# Side-chain swaps in a minibinder against an Enterococcus DUF3958 protein

Target, a DUF3958 family protein from Enterococcus: MENREEHINKKLSQLTADQEMNRKQRWRLEELERDCQRLSMQHEAFLSEIIQTTQDKKSIHYFSEMEEEIVHLHKRNFSDLEDKKESLQAEAKELIHSENALLQERKDNQLLE

Starting binder, 63 residues: MPKLKFSPYLTPENLAELEAFPEDGVEEYLEREGVSPDELIRRLRARGTPASEDAARIAERLR

Folding the sequences together gives this model.
């Protein structure tokens, strides 16, 4: 049978694993955001240069439509990444609160012996 | 013009699709209009700016 301190320590171990996963996910999210920013800038620059080399209205219209579509997609990407970032930050705060509560519970249990 | 299906979760596959999208659209246009990728590259390099050279390097992928 698991005693109370062993139960608390088991929960703390799982919480530590959850915190590590949250940190890895936040790190990956930051990398994705940087990649999306780089791609957005590259896409805009690429299409702008193609439009500038193109002289006819038909071609300009085609690439301008493509640029508009790409801008909308990047906007949606950044919005989704921001939402996920906020969710992970809220989770990180909740994990810290849970850790502090468990650490206090362990201290209280140890004082009761 | 190609249609992008955007996932709410960015994966390496989604990033690769996104990176390729402008290239695929340009390739489709060039094929439709009968313009060679080499001619596009020549026009971009003839401009002689850092931005046009970067665009030419991307257009090399259409060869």
């Amino acid at each position: 049978m698991e005693n109370r301190e062993e139960h608390i320590n088991k929960k703390l171990s799982q919480l530590t694993a959850d915190q590590e996963m949250n940190r890895k996910q936040r790190w990956r999210l930051e990398e994705l955001e940087r990649d999306c920013q780089r791609l957005s800038m590259q896409h805009e620059a690429f299409l702008s240069e193609i439009i500038q080399t193109t002289q006819d209205k038909k071609s300009i219209h085609y690439f301008s439509e493509m640029e508009e579509e790409i801008v909308h997609l990047h906007k949606r990407n950044f919005s989704d990444l921001e939402d996920k970032k906020e969710s992970l930050q809220a989770e990180a705060k909740e994990l810290i609160h849970s850790e502090n509560a468990l650490l206090q519970e362990r201290k209280d249990n140890q004082l009761l012996e | 013009m190609p249609k992008l299906k955007f996932s709410p979760y960015l994966t390496p596959e989604n990033l690769a699709e996104l990176e390729a999208f402008p290239e695929d659209g340009v390739e489709e246009y060039l094929e439709r209009e009968g313009v060679s990728p080499d001619e596009l590259i020549r026009r971009l390099r003839a401009r002689g700016t850092p931005a046009s050279e970067d665009a030419a390097r991307i257009a090399e992928r259409l060869r």

The site is largely helical. Binder helix 1 lies along nonpolar target residues including L39, F46, Y62, F63, M66 and I70. The preceding loop reaches target L32, N77 and L81, while helices 2 and 3 meet target F46, E49, Q52 and T53.

All structures and binding effects here are evaluated by computer rather than measured. Every swap is in the binder, and each mutant is built on and compared with the current lead, initially the starting design.

## 1. L10V + S52D

The L10V + S52D mutant is predicted to bind less strongly, and is dropped. Binder V10 keeps the leucine's contacts with target L32, N77 and L81 and adds C36. D52 puts a negative charge beside target E49, which serine only grazes. Repulsion is a plausible cause, though neither swap is tested alone.

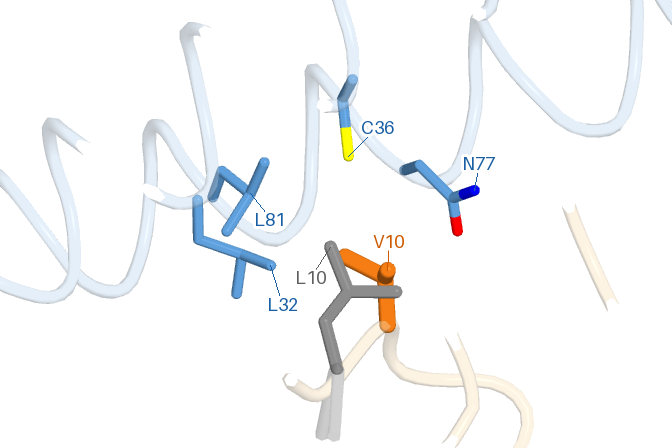
L10V near target L32, C36, N77 and L81, with the old side chain gray, the new one orange and target residues blue. Throughout, dashed lines are the polar contacts of just the one model drawn; only those that persist from model to model count as bonds in the text.

## 2. Y29W + I58T

For Y29W + I58T, predicted binding moves upward, and this mutant becomes the lead. Like tyrosine, binder W29 hydrogen-bonds to target S59 and packs against S59, Y62 and F63. T58 still touches target F46. The larger ring may cover its aromatic patch better, but the nearly unchanged contacts do not explain the gain.

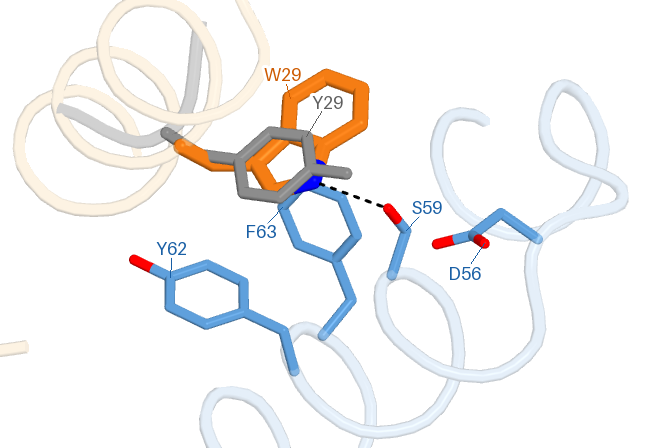
Y29W with target D56, S59, Y62 and F63.

## 3. Y9N + P22V

With Y9N + P22V included, the binder is expected to outbind the current lead, and both swaps are kept. Binder V22 adds target M66 to the proline's contacts with H43 and F46, while N9 only brushes target K84. Binder L15 and L18 also gain packing, so helix 1 may sit more snugly.

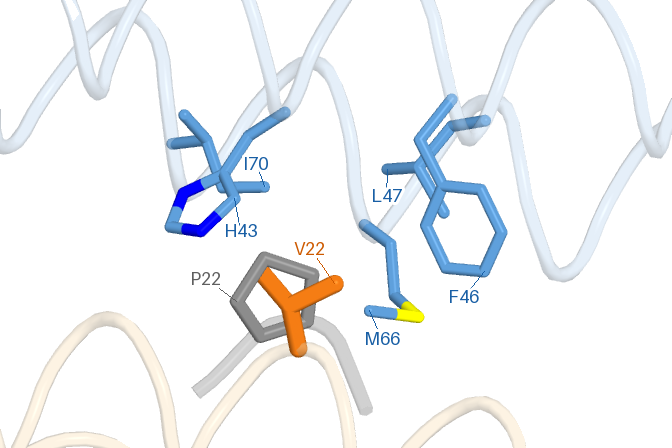
P22V with target H43, F46, L47, M66 and I70.

## 4. N9P + T58Q

Once N9P + T58Q is made, the modelled interaction is preserved, and the lead stays. Binder position 9 trades a glancing contact with target K84 for one with D80. Glutamine at 58 rests on target F46 as threonine does, suggesting some latitude there.

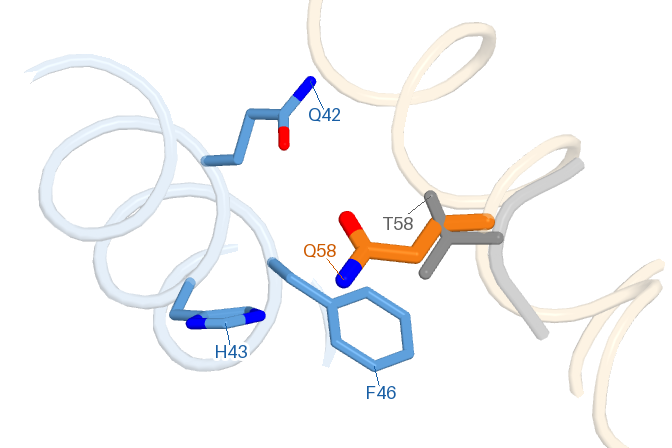
T58Q with target Q42, H43 and F46.

## 5. T11S + G25N

The T11S + G25N mutant is predicted to bind about as strongly as the current lead, which is retained. Binder N25 keeps the backbone hydrogen bond to target Y62, adds another, and reaches M66, while V26 loses target F46. Position 11 skims target L32 either way. The added polar contact brings no evident net benefit.

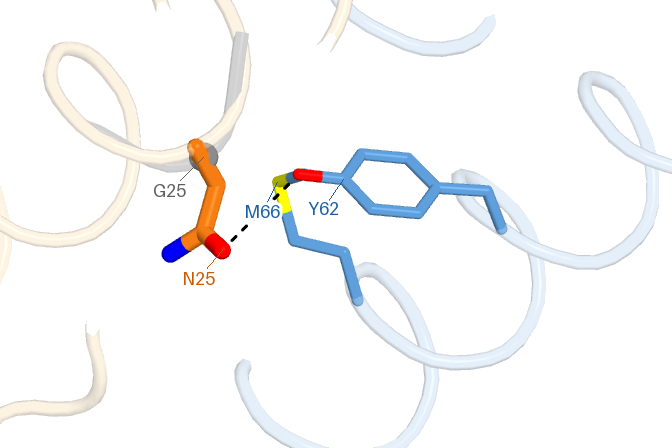
G25N with target Y62 and M66.

## 6. W29Y + A51G

For W29Y + A51G, predicted binding shows no clear shift, so W29 and A51 remain. Tyrosine loses target I50, which the tryptophan reaches in the current lead, but keeps S59, Y62 and F63. Glycine largely gives up target E49. Either aromatic ring appears to serve at binder position 29.

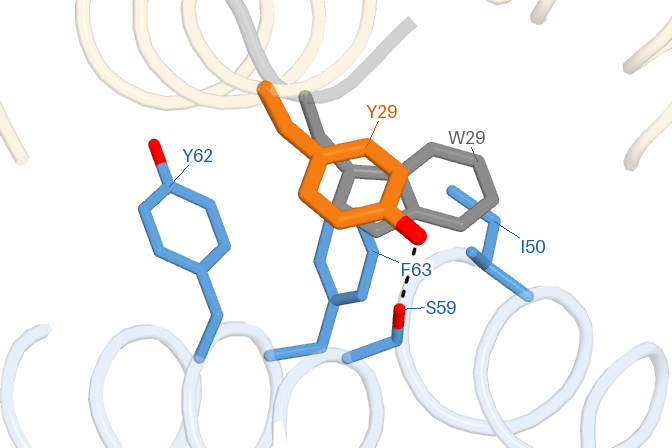
W29Y with target I50, S59, Y62 and F63.

## 7. L15W + L18F

Carrying L15W + L18F, the binder should track the current lead closely in predicted binding, and neither swap is adopted. Binder W15 holds target C36 and L39 but loses L32 and D35. F18 holds target H43, L73 and H74 but loses L39. The bulkier rings fit without extending the packing.

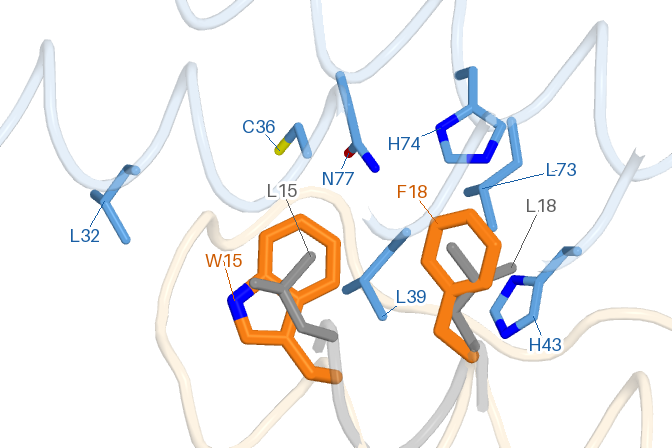
L18F and L15W with target L32, C36, L39, H43, L73, H74 and N77.

## 8. L18F + R47S

L18F + R47S leaves the computed interaction intact, and the lead is unchanged. Binder F18 now keeps target L39, L73 and H74 and loses H43. Serine at 47 gives up the salt bridge to target E49 and the contact with Q52. That bridge may contribute little, or new packing by binder F6, F21 and L44 may compensate.

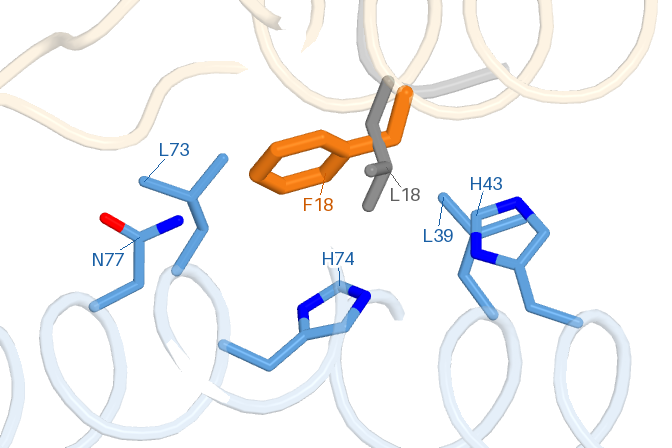
L18F with target L39, H43, L73, H74 and N77.

## 9. L10V + L44M

The L10V + L44M mutant is predicted to bind more strongly, and takes over as lead. Binder V10 exchanges target C36 for D80, including a backbone hydrogen bond, and N14 gains a hydrogen bond to target N77. M44 shifts from target E49 and T53 to F46 and I50, better partners for a flexible nonpolar chain. Either swap could contribute, and the result casts further suspicion on S52D in mutant 1.

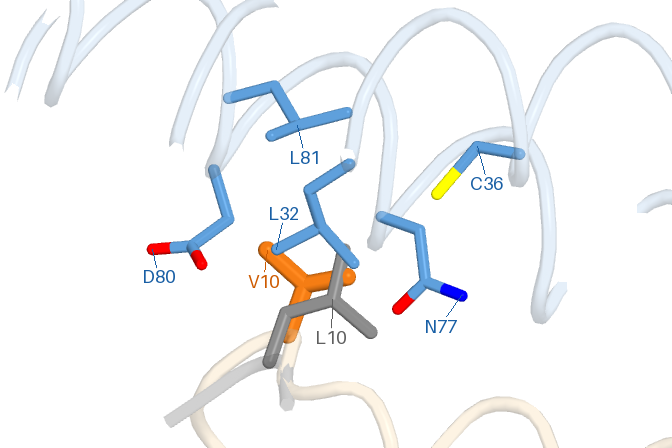
L10V with target L32, C36, N77, D80 and L81.

## 10. M1F + L18A

For M1F + L18A, predicted binding is level, and the lead stands. Binder F1 leaves target E65 and M66 and only grazes S98. A18 retains target L73 but no longer reaches I70 or H74. These losses carry no apparent cost, suggesting that neither original side chain is essential.

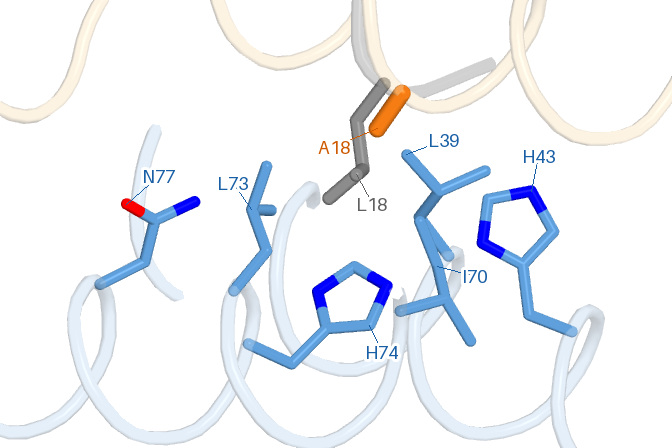
L18A with target L39, H43, I70, L73, H74 and N77.

## 11. F6L + G25D

With F6L + G25D, the binder is expected to match the current lead, which stays. Binder L6 loses the phenylalanine's contact with target L73. D25 hydrogen-bonds to target Y62 and packs against Y62 and M66, where glycine offers only a backbone bond. As with asparagine, a polar side chain fits without clear gain.

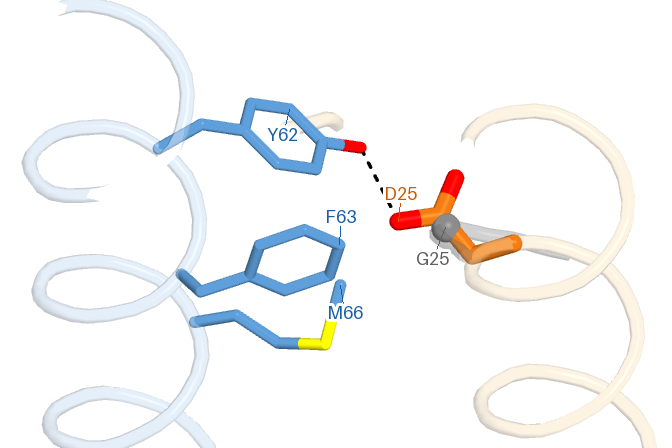
G25D with target Y62, F63 and M66.

## 12. L18I + R47Q

After L18I + R47Q, the modelled interaction holds steady, and the swaps are set aside. Binder I18 keeps target L73 and H74 but loses I70. Q47 forfeits the salt bridge to target E49 and the hydrogen bond to Q52. Arginine at this position again looks dispensable.

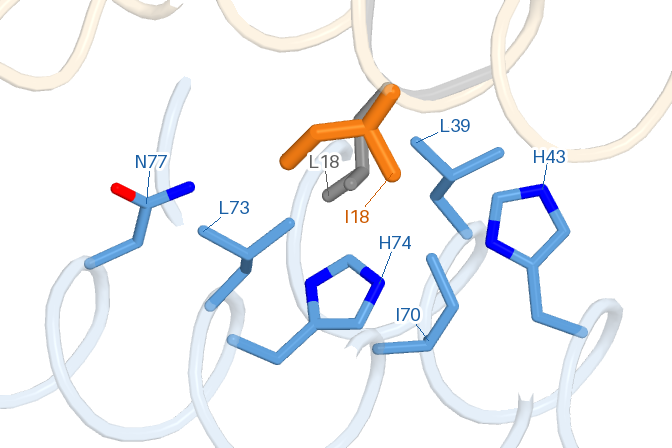
L18I with target L39, H43, I70, L73, H74 and N77.

## 13. V10F + L40D

The V10F + L40D mutant is predicted to bind far less strongly, and is discarded. Binder F10 loses target D80, and its backbone hydrogen bond moves to K84. D40 bonds to target T54, where leucine merely grazes T53. Binder N14 loses its bond to target N77. The large ring may displace the loop, or aspartate may unsettle a nonpolar position in helix 2; the two cannot be separated.

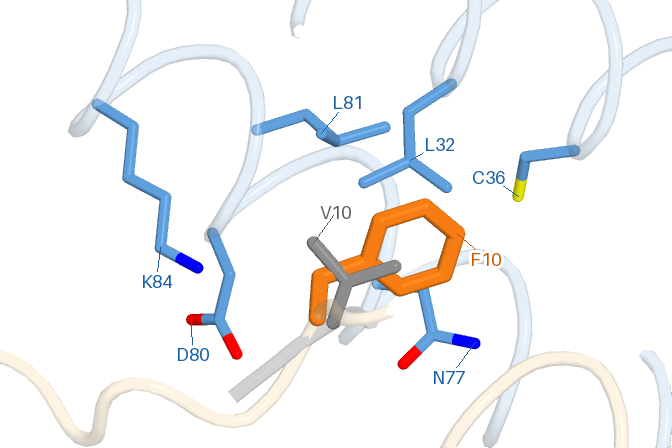
V10F with target L32, C36, N77, D80, L81 and K84.

## 14. P2N + A51L

For P2N + A51L, predicted binding is flat, so the lead is kept. Binder N2 loses a faint contact with target Y62. L51 only skims target A45 and E49, whereas alanine packs against E49. Extra bulk seems to find no pocket here.

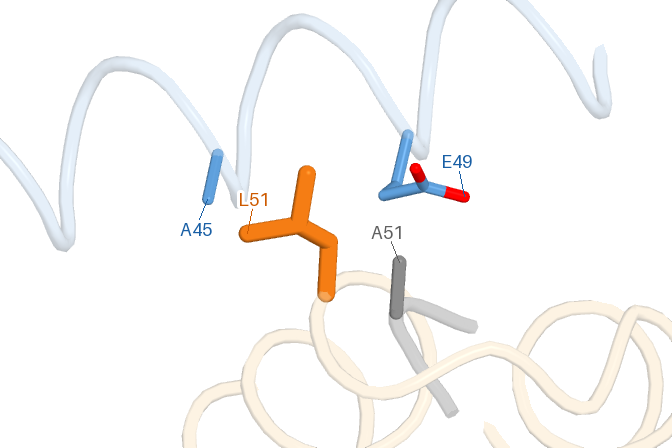
A51L with target A45 and E49.

## 15. T11S + V26T

As long as T11S + V26T is included, the binder is predicted to outperform the current lead, and both swaps carry forward. Binder T26 packs against target F46 and F63 instead of I50, which binder L40 picks up. S11 still just brushes target L32. Because T11S also appears in the neutral mutant 5, threonine, similar in shape to valine but more polar, is the likelier contributor.

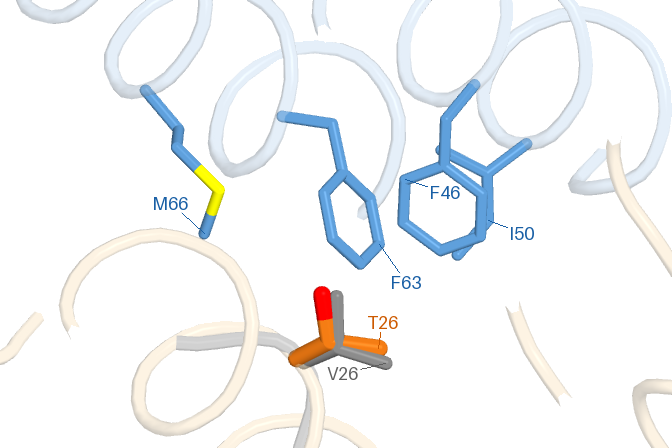
V26T with target F46, I50, F63 and M66.

## 16. E33D + R43H

Once E33D + R43H is made, the predicted interaction is severely undermined, and the mutant is rejected. In the lead, binder E33 lies near the like-charged target D56, and R43 packs against target T53. The mutant cannot be placed reliably on the target, so no new contacts explain the loss.

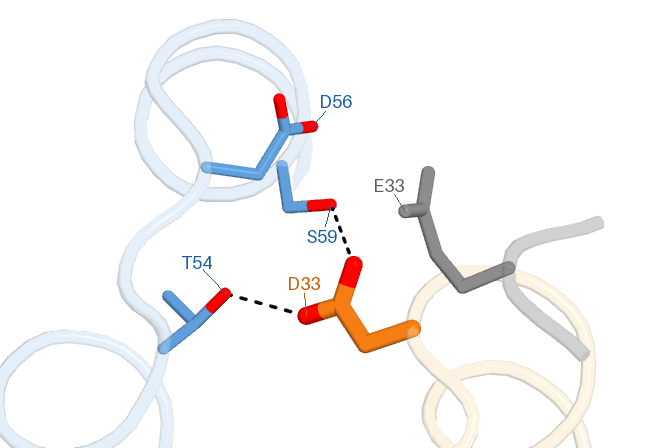
E33D with target T54, D56 and S59.

## 17. F6Y + M44L

The F6Y + M44L mutant is expected to bind about as well as the current lead, and does not replace it. Binder Y6 keeps target L73, adds R76 and hydrogen-bonds to N77. L44 keeps target I50 but trades F46 for E49. The changes may offset each other, or both may be minor.

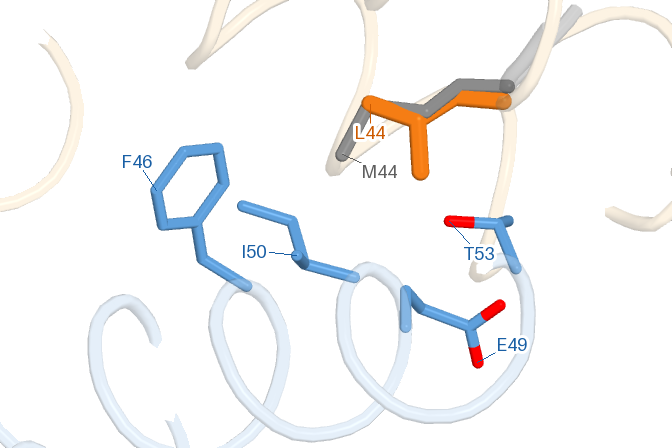
M44L with target F46, E49, I50 and T53.

## 18. F6Y + P8G

For F6Y + P8G, predicted binding moves neither up nor down, and the lead remains. Binder Y6 again adds target R76 and the N77 hydrogen bond. G8 grazes target R76 and D80, where proline has no lasting contact. The extra bond again brings no net gain.

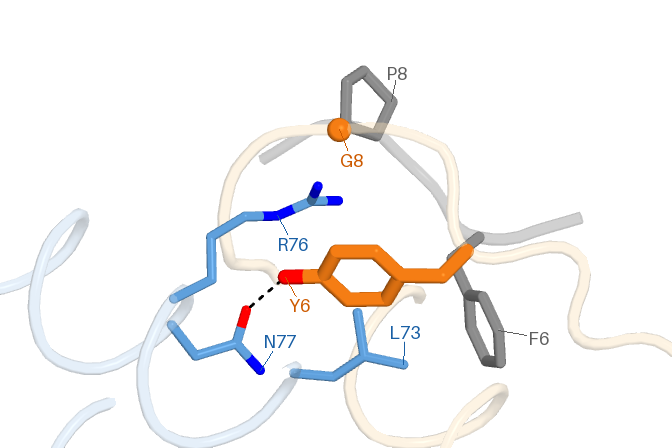
F6Y and P8G with target L73, R76 and N77.

## 19. F6Y + E28D

With F6Y + E28D, the binder is expected to stay close to the current lead, and neither swap is kept. Here binder Y6 loses target L73 and only brushes R76, suggesting that its N77 bond is easily lost. Either acid at position 28 makes only slight contact with target Y62.

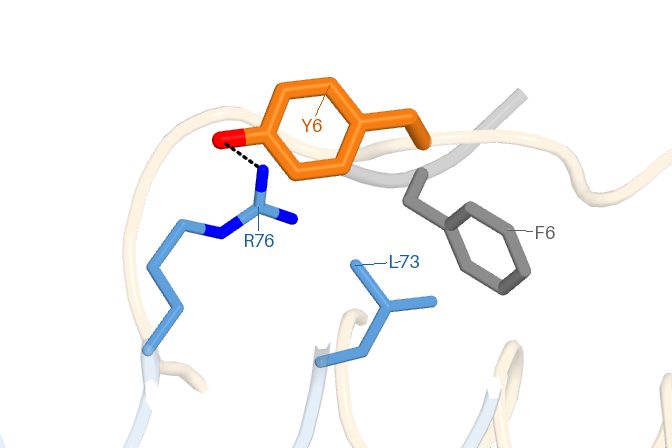
F6Y with target L73 and R76.

## The final design and what the target favors

Mutant 15 is the best overall, with a confidently modelled interface and far stronger predicted binding than the start. It carries Y9N + L10V + T11S + P22V + V26T + Y29W + L44M + I58T.

Final sequence: MPKLKFSPNVSPENLAELEAFVEDGTEEWLEREGVSPDELIRRMRARGTPASEDAARTAERLR

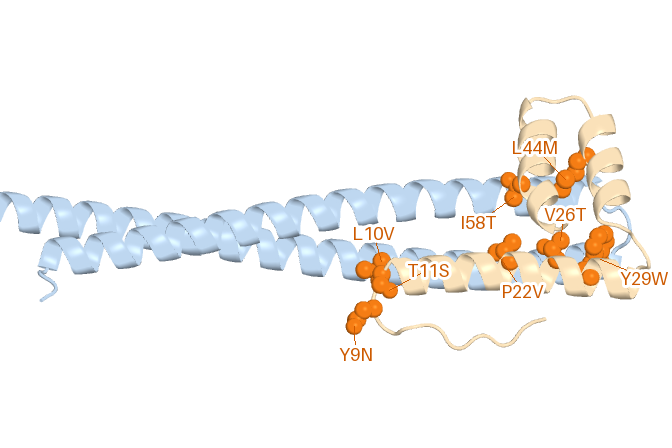
The final complex, with the target pale blue, the binder pale orange and side chains that differ from the start as orange spheres.

The predictions favor close packing on the nonpolar patch formed by target F46, I50, Y62, F63, M66 and I70. This takes compact, branched side chains at binder positions 22 and 26, aromatic rings at 21 and 29, and methionine or leucine at 44. Farther along, binder V10 meets target L32, N77, D80 and L81, N14 hydrogen-bonds to N77, and L15 covers C36 and L39.

Binder positions 6, 18, 25, 47, 51 and 58 accept varied side chains, and extra hydrogen bonds from 6 or 25 bring no clear predicted benefit. The predictions disfavor L10V + S52D, probably for placing an acid beside target E49, and strongly disfavor V10F + L40D and E33D + R43H. Since these swaps come in pairs, the cautious choice is to keep position 10 compact, 40 nonpolar and 52 uncharged, and to retain binder E33 and R43.